Tuning a nanobody against a response regulator receiver domain

The target, a Mucilaginibacter protein with a response regulator receiver domain: MPTTILFIEDNTDIRENTTELLELEGYQVITADNGTDGISMAKLHHPNLIISDVVMRGMDGFEVFELLLLDHNTRDIPFIFTSAMSERSHMEKALSIGYCNYLVKPYDDKDLFLIIEKVLGFPR

The starting nanobody: QVQLQESGGGLVQAGGSLRLSCVASGRSIEFLLMVWFRQAPGKERKFVAAIVHKNIKYAESVKGRFTISRDNAKNTVHLQMNSLKPEDTAVYYCHSQDISSKENYWGKGTQVTVSS

Predicted structure:
């Protein structure tokens, strides 16, 4: 079966465009437009990878990541953060606590695919 | 390379309190998911509480009675156990997972015995 990615992004255009891009690359994509629903989808579907925006209304991407770590069934799912360059303080927070999978928006398709492949352990 | 050492166990009467500590070495707890498990004689090891940064989870059976906390300066996680019951009798284990590498580490455990 194809690799399943949960994509958590509250901006509709970004969510739809990135979903299409990932599907064209051969991934199955599940989406959520907020952190709370993202956690529910992770628990329900057990995706192979989670990609989440950091800055979202309500629950932010760091809290999503940490709540998933607290649950044995989801703690091992690989996680990539995305954030805008203007949100430099969030990158500093991620580095200070050891989060190493971070993609700064805007990013091109190549950068997205490379980090996904790195995190999933694909050859190349 | 992470080593975990539990302390603070002992014998206490029902209704009493104990405070367990788990000191980590080899890695700052800022990079670790820290978990308490317990294992009663003849039973499976069971989740008690977990902490990562400011986020906390408790097993339902201890909610409201136990409090997990951390002290980054001492690289230590504590479990404050209040209103202890005989069914809390178990060996309590500290467990950690490195957030980045996903490596898992276990302490050797500390005995808690609650007498009726």
């Amino acid at each position: 079966m194809p690799t399943t990615i949960l994509f958590i992004e509250d901006n509709t255009d970004i969510r739809e465009n990135t979903t299409e891009l990932l599907e064209l690359e051969g991934y199955q994509v599940i989406t959520a437009d907020n952190g709370t629903d993202g956690i529910s989808m992770a628990k329900l579907h057990h995706p192979n990878l989670i990609i989440s925006d950091v800055v979202m209304r309500g629950m932010d991407g760091f809290e999503v990541f940490e709540l998933l770590l607290l649950d044995h069934n989801t703690r091992d799912i690989p996680f990539i953060f995305t954030s805008a360059m203007s949100e430099r303080s969030h990158m500093e927070k991620a580095l200070s606590i050891g989060y190493c999978n971070y993609l700064v928006k805007p990013y091109d398709d190549k950068d997205l695919f490379l980090i996904i492949e790195k995190v999933l352990g694909f050859p190349r | 390379q992470v080593q975990l050492q539990e302390s603070g166990g002992g014998l206490v009467q029902a209704g009493g309190s104990l405070r367990l500590s788990c000191v980590a070495s080899g890695r700052s707890i800022e990079f670790l998911l820290m978990v308490w498990f317990r294992q009663a004689p003849g039973k499976e090891r069971k989740f008690v509480a977990a902490i990562v940064h400011k986020n906390i989870k408790y097993a339902e059976s201890v909610k409201g009675r136990f409090t997990i906390s951390r002290d980054n300066a001492k690289n230590t996680v504590h479990l404050q156990m209040n209103s202890l019951k005989p069914e809390d009798t178990a060996v309590y284990y500290c467990h950690s997972q490195d957030i980045s590498s996903k490596e898992n580490y276990w302490g050797k455990g500390t005995q808690v015995t609650v007498s009726s």

The site spans the target's helical stretch from Glu63 to Leu70, the loop from Asp71 to Pro78, and the region around Ile97. At the start, the binder's His53 and Asn55 hydrogen-bond to target Glu66, and its Ile99 rests on target Phe65 and Leu69. Numbering is sequential along each chain, with no antibody scheme. All structures and outcomes here are computed, so they are plausible but untested.

1. What do F31W, N55G and I56V do to the predicted strength of the complex? They weaken it greatly, and the model cannot place the binder reliably. Binder Phe31 had rested on target Ile97 and Gly98, while Ile56 only grazed Leu70. Glycine cannot supply Asn55's side-chain hydrogen bond to Glu66, which may be part of the cost.

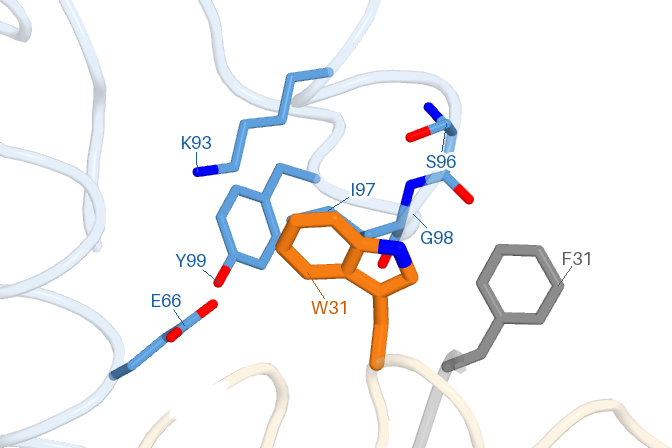
F31W overlaid on the earlier pose near target Ile97 and Gly98, with the old side chain gray, the new one orange and target residues blue. In every panel, a dashed line is a polar contact in that particular model; some don't hold up in repeat predictions, and the text doesn't count them.

2. What's the predicted effect of H53R, N55Y and I56T on binding? Strongly negative, with no dependable pose. Both CDR2 residues that hydrogen-bond to target Glu66 are replaced at once, though no single substitution can be blamed.

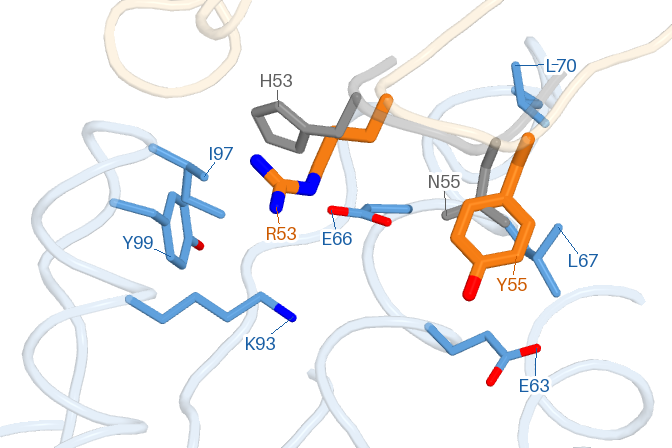
N55Y and H53R with target Glu63, Glu66 and Leu67.

3. Is the E30P, I56T variant predicted to gain or lose affinity? It gains, and becomes the running best. Binder Pro30 has no steady target contact, and Thr56 skims Leu70 as isoleucine did. The action is elsewhere: binder Ile29 replaces Phe31 against target Ile97, and Leu32 settles on Phe65 and Leu69, although His53 loses its hydrogen bond to Glu66. Proline restricts the backbone and may reshape CDR1, but it is not tested alone.

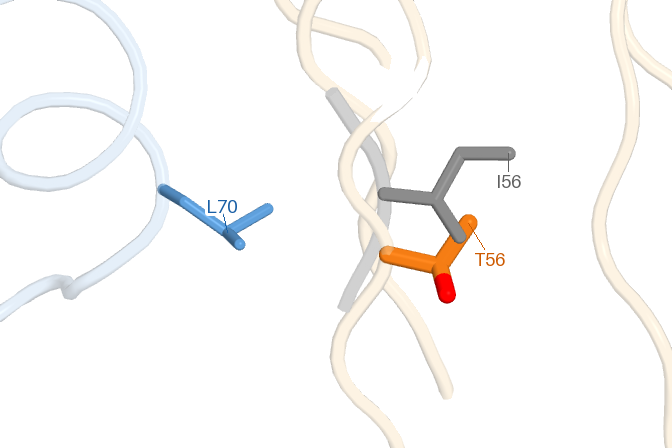
I56T beside target Leu70.

4. What do L32I, N55L and S100D do to the modelled complex? They weaken it sharply, leaving no reliable pose. Binder Leu32 had covered target Phe65 and Leu69, Asn55 touched Leu67, and Ser100 hydrogen-bonded to the backbone of Gly98. A different branching pattern at 32 or a new charge at 100 could spoil that fit.

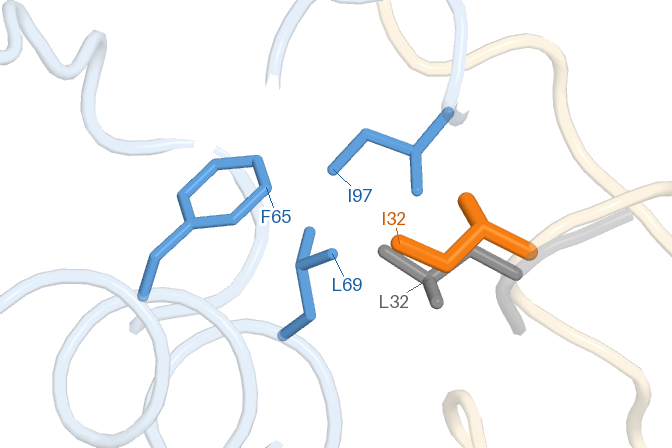
L32I with target Phe65, Leu69 and Ile97.

5. How do A50G and K57G affect predicted binding? Very negatively. Position 50 stays marginal, but binder Gly57 gives up lysine's salt bridge to target Asp71 and most of its contact with Leu70. The pose shifts: Ile29 and Leu32 lose their packing, and the starting contacts of Phe31, His53 and Asn55 return. Lys57 may help hold the newer arrangement.

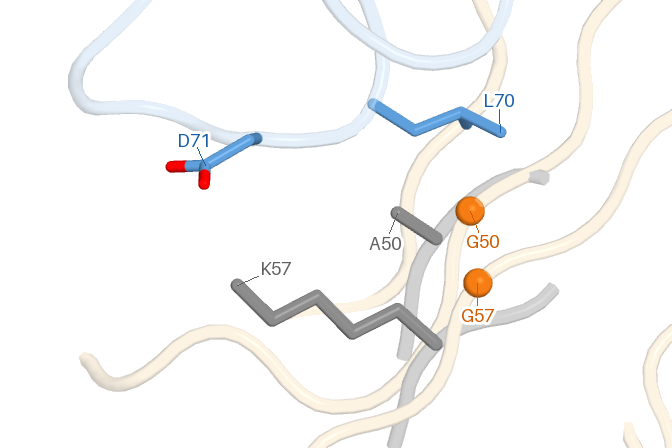
K57G and A50G with target Leu70 and Asp71.

6. Does the I29Y, I99W variant gain or lose predicted affinity? It loses a great deal. Binder Tyr29 leaves target Ile97. Binder Trp99 keeps target Phe65 and Tyr99 but trades Leu69 and Ile97 for Pro78 and Phe79, and Ser100's hydrogen bond disappears. The large rings seem to fit less well than the isoleucines.

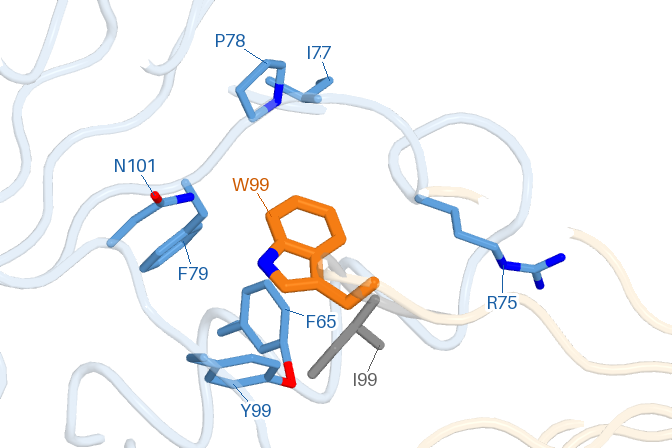
I99W with target Phe65, Pro78, Phe79 and Tyr99.

7. What do H53R, N55Y and K102R do to the computed strength of the complex? They strengthen it, giving a new running best. Binder Arg53 adds a salt bridge to target Glu66. Tyr55 keeps Leu67, lies against Glu66 and hydrogen-bonds to Glu63. Arg102 turns lysine's glancing contacts into a hydrogen bond to the Arg75 backbone and packing on Asp76, while binder Ile99 picks up Gly98. Long, polar-tipped side chains plausibly suit this acidic surface. Arg53 and Tyr55 also appear in candidate 2, so their value apparently depends on Pro30, Arg102 or both.

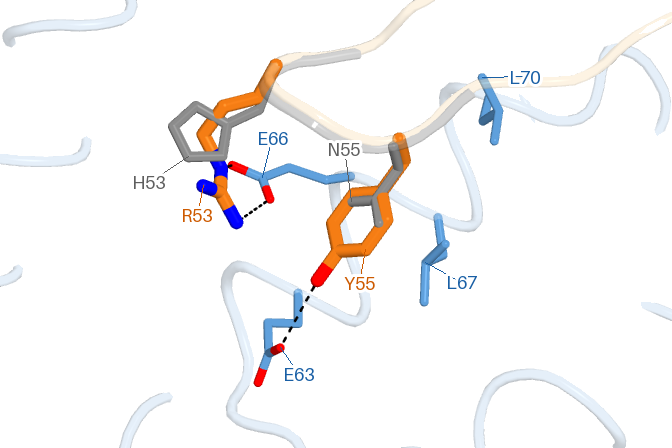
N55Y and H53R with target Glu63, Glu66, Leu67 and Leu70.

8. What's the expected effect of L33Y, Y55T and S100V on binding? Heavily negative, and no pose can be trusted. Threonine is probably too short for binder Tyr55's link to target Glu63, valine lacks Ser100's hydroxyl, and tyrosine adds bulk where Leu33 met Leu69 and Arg75.

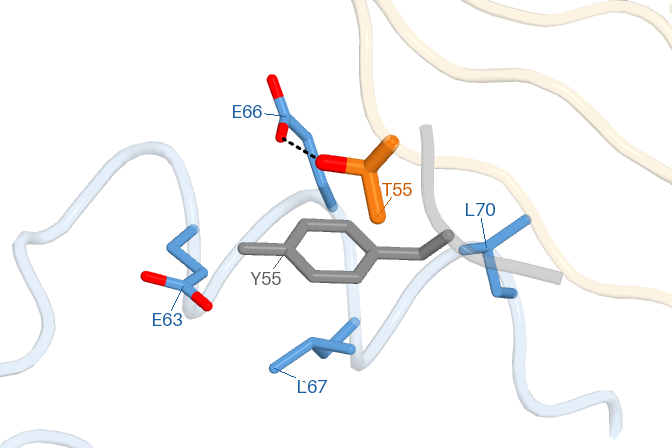
Y55T with target Glu63, Glu66 and Leu67.

9. Should the I51L, Y55G variant gain or lose affinity? The prediction is a large loss, without a settled pose. Binder Ile51 only brushed target Leu70, so the likelier cause is removing the ring that reached Glu63, Glu66 and Leu67.

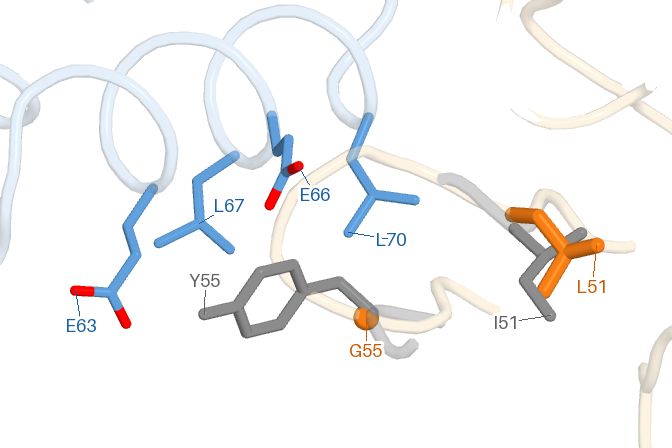
Y55G and I51L overlaid on the earlier pose, with target Glu63, Glu66, Leu67 and Leu70.

10. What do I29L, V52L and I99W do to the predicted complex? They weaken it severely, and the binder's placement is uncertain. All three remain hydrophobic, so shape may be the issue. Binder Ile29 had fitted against target Ile97, Val52 against Glu66, Leu69 and Leu70, and Ile99 across the Phe65 patch.

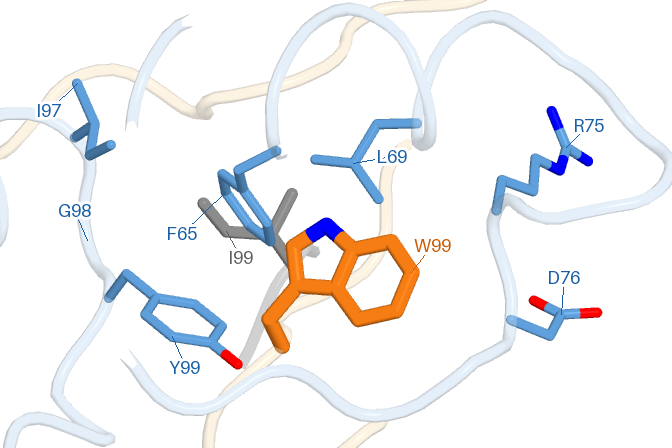
I99W with target Phe65, Leu69, Ile97 and Tyr99.

11. How do L32R and R53Y affect modelled binding? Very negatively, with no credible pose. The pair puts a charge where binder Leu32 met the nonpolar target residues Phe65 and Leu69, and removes the charge that paired with Glu66. Either could hurt.

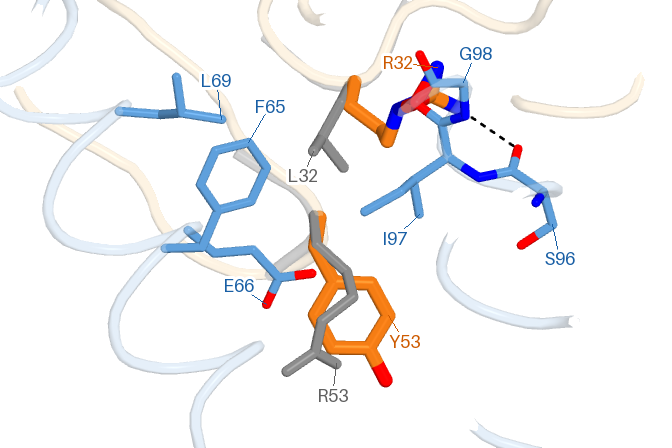
L32R and R53Y with target Phe65, Glu66 and Leu69.

12. Is the I29N, R102Y variant expected to gain or lose affinity? It loses. Binder Asn29 skims target Ser96 instead of packing on Ile97. Tyr102 just reaches Asp76 and Pro78, without arginine's hydrogen bond to Arg75, and binder Ile99 slips off Gly98. Both substitutions appear to loosen their hold.

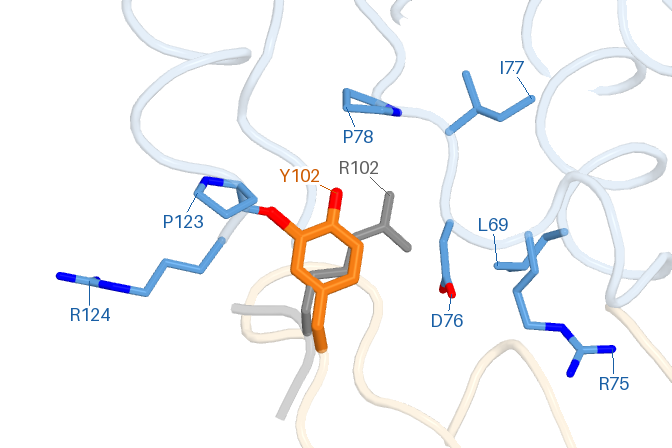
R102Y with target Arg75, Asp76 and Pro78.

13. What do R53K, Y55E and S100N do to predicted binding strength? They cut it sharply, and no clear pose emerges. Lysine preserves the charge at binder position 53, but Glu55 would face target Glu63 and Glu66, probably repelling them. Asparagine may also miss Ser100's bond to Gly98.

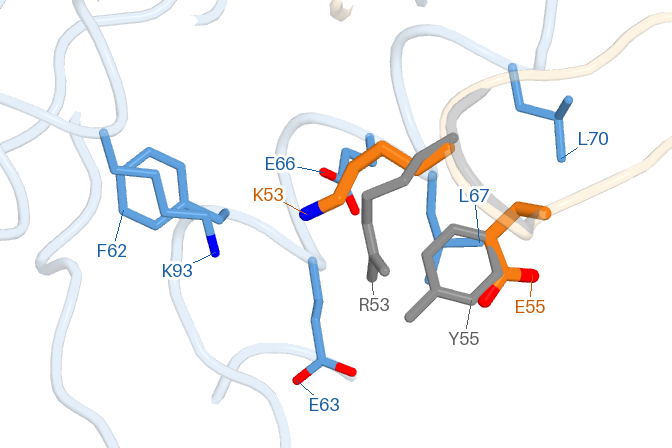
Y55E and R53K overlaid on the earlier pose, with target Glu63, Glu66 and Leu67.

14. What's the computed effect of I29V and R102F on binding? Strongly negative. Binder Val29 still rests on target Ile97, Phe102 lies against Asp76 and Arg124, and binder Gln97 gains a hydrogen bond to Asp76. However, the bond to the Arg75 backbone goes, as does binder Ile99's contact with Gly98. That pattern matches Tyr102 and suggests arginine matters here, though the contacts don't explain the size of the drop.

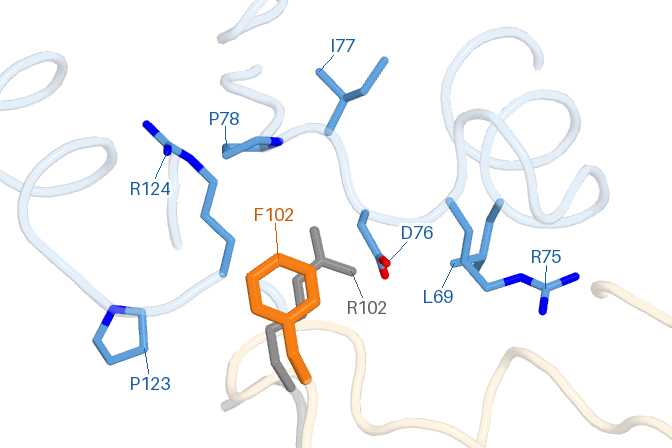
R102F with target Arg75, Asp76 and Arg124.

15. Does the A50I, V52I, Y55L variant gain or lose modelled affinity? It loses heavily, with no convincing pose. Binder positions 50 and 52 both grow beside target Leu70, risking crowding, and leucine cannot make Tyr55's hydrogen bond to Glu63.

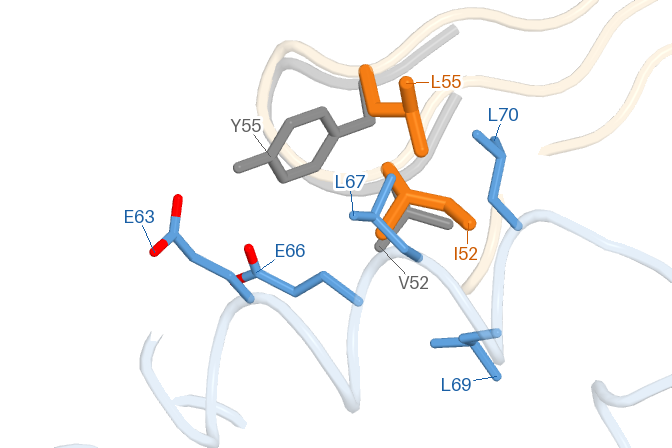
Y55L and V52I overlaid on the earlier pose, with target Glu63, Glu66, Leu69 and Leu70.

16. What do V35Q, T56W and K57A do to the predicted strength of the complex? They weaken it. Binder Gln35 gains a hydrogen bond to target Arg75, while Trp56, for all its size, only grazes Leu70. Ala57 retains contact with Leu70 but loses the Asp71 salt bridge, and binder Ile99 leaves Gly98. The new bond apparently does not cover those losses.

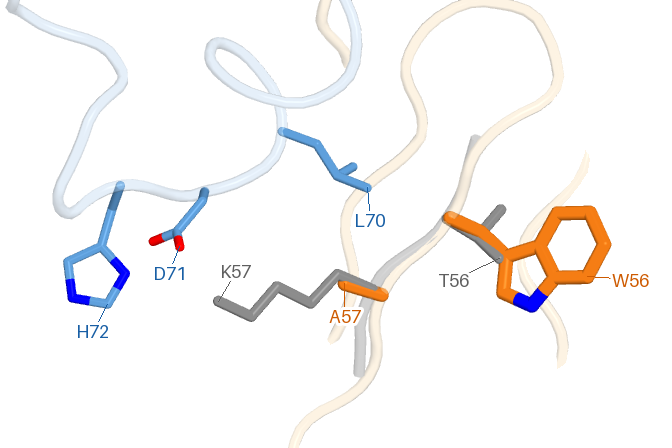
K57A and T56W with target Leu70, Asp71 and His72.

17. How do V35D and A50F affect expected binding? Very negatively, leaving the pose unresolved. Binder Val35 and Ala50 made only faint contact near target Arg75, so lost contacts explain little. A bulky ring or a partly buried charge might disturb the nanobody's own packing.

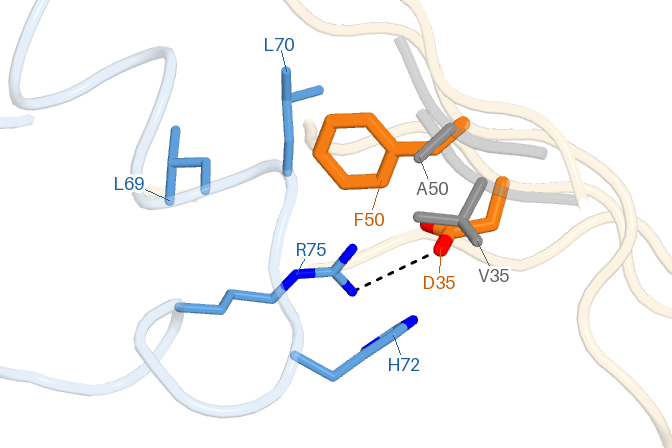
A50F and V35D with target Leu70 and Arg75.

18. Is the A50M, Y55L, Q97W variant predicted to gain or lose affinity? It loses substantially and has no reliable pose. Binder position 55 again lacks its hydroxyl for target Glu63. Larger side chains also replace binder Ala50 and Gln97, which sat at the fringe near target Arg75, perhaps without room to grow.

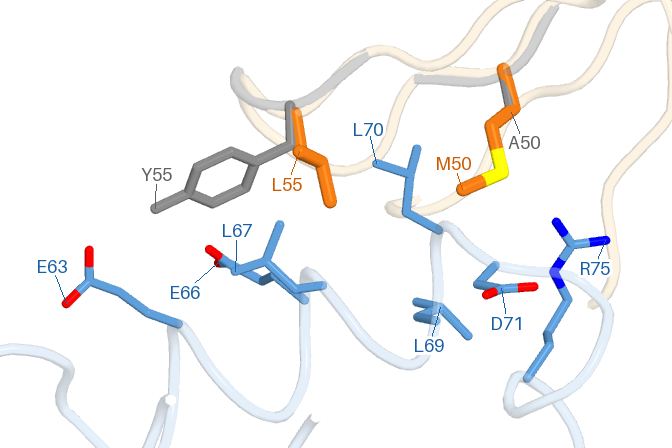
Y55L and A50M overlaid on the earlier pose, with target Glu63, Leu70 and Arg75.

19. What do F31K, Y55N and Q97F do to the modelled complex? They weaken it greatly, and the binder cannot be placed with confidence. Binder Phe31 had no steady contact, and Gln97 only brushed target Arg75 and Asp76. Returning to Asn55 gives up tyrosine's reach to Glu63, but earlier running bests tolerate asparagine there, so the other substitutions may contribute.

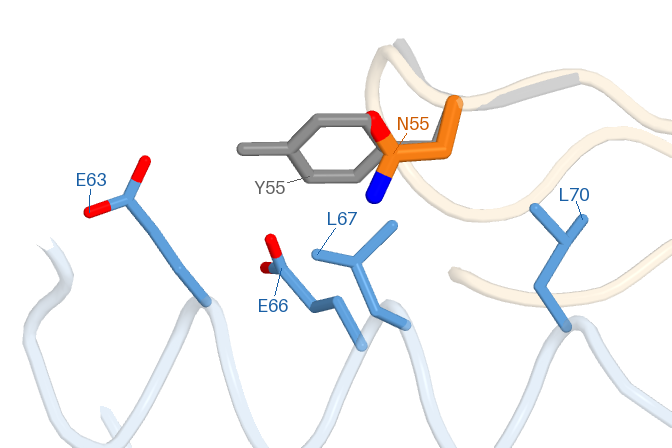
Y55N overlaid on the earlier pose, with target Glu63, Glu66 and Leu67.

Candidate 7 is the overall best, carrying E30P, H53R, N55Y, I56T and K102R. It is predicted to bind far better than the starting nanobody, with moderate confidence in the modelled interface.

Its sequence: QVQLQESGGGLVQAGGSLRLSCVASGRSIPFLLMVWFRQAPGKERKFVAAIVRKYTKYAESVKGRFTISRDNAKNTVHLQMNSLKPEDTAVYYCHSQDISSRENYWGKGTQVTVSS

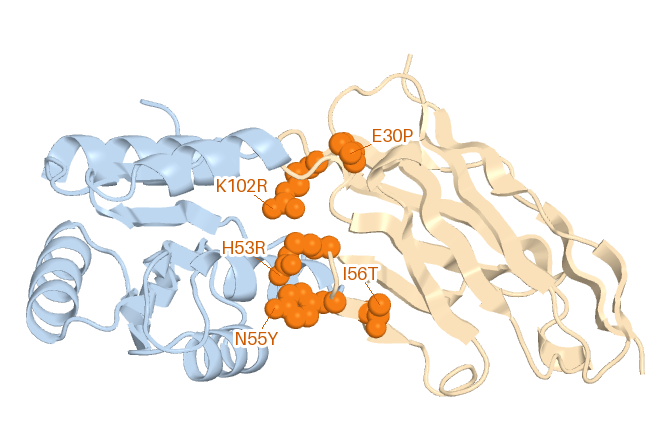
The whole final complex, with the target pale blue, the binder pale orange and the side chains that differ from the start as orange spheres.

So what does this target want? Because substitutions came in groups, individual preferences are inferences. The predictions favor a core of modest aliphatic side chains: binder Ile29 on target Ile97, Leu32 and Ile99 on Phe65 and Leu69, Leu33 on Leu69 and Arg75, and Val52 on Leu69 and Leu70. Pro30 accompanies this arrangement without steadily touching the target.

Around that core, they favor partners for the target's acids and exposed backbone. Binder Arg53 pairs with Glu66, Lys57 with Asp71 and Tyr55 with Glu63, while Ser100 and Arg102 hydrogen-bond to the backbones of Gly98 and Arg75.

The predictions argue against tryptophan at binder position 99, bulk at 50, charge at 32, aromatic rings at 102, and trimming Lys57. Once Tyr55 is established, every variant that replaces it is predicted to do far worse, so it is best left alongside Pro30, Arg53 and Arg102.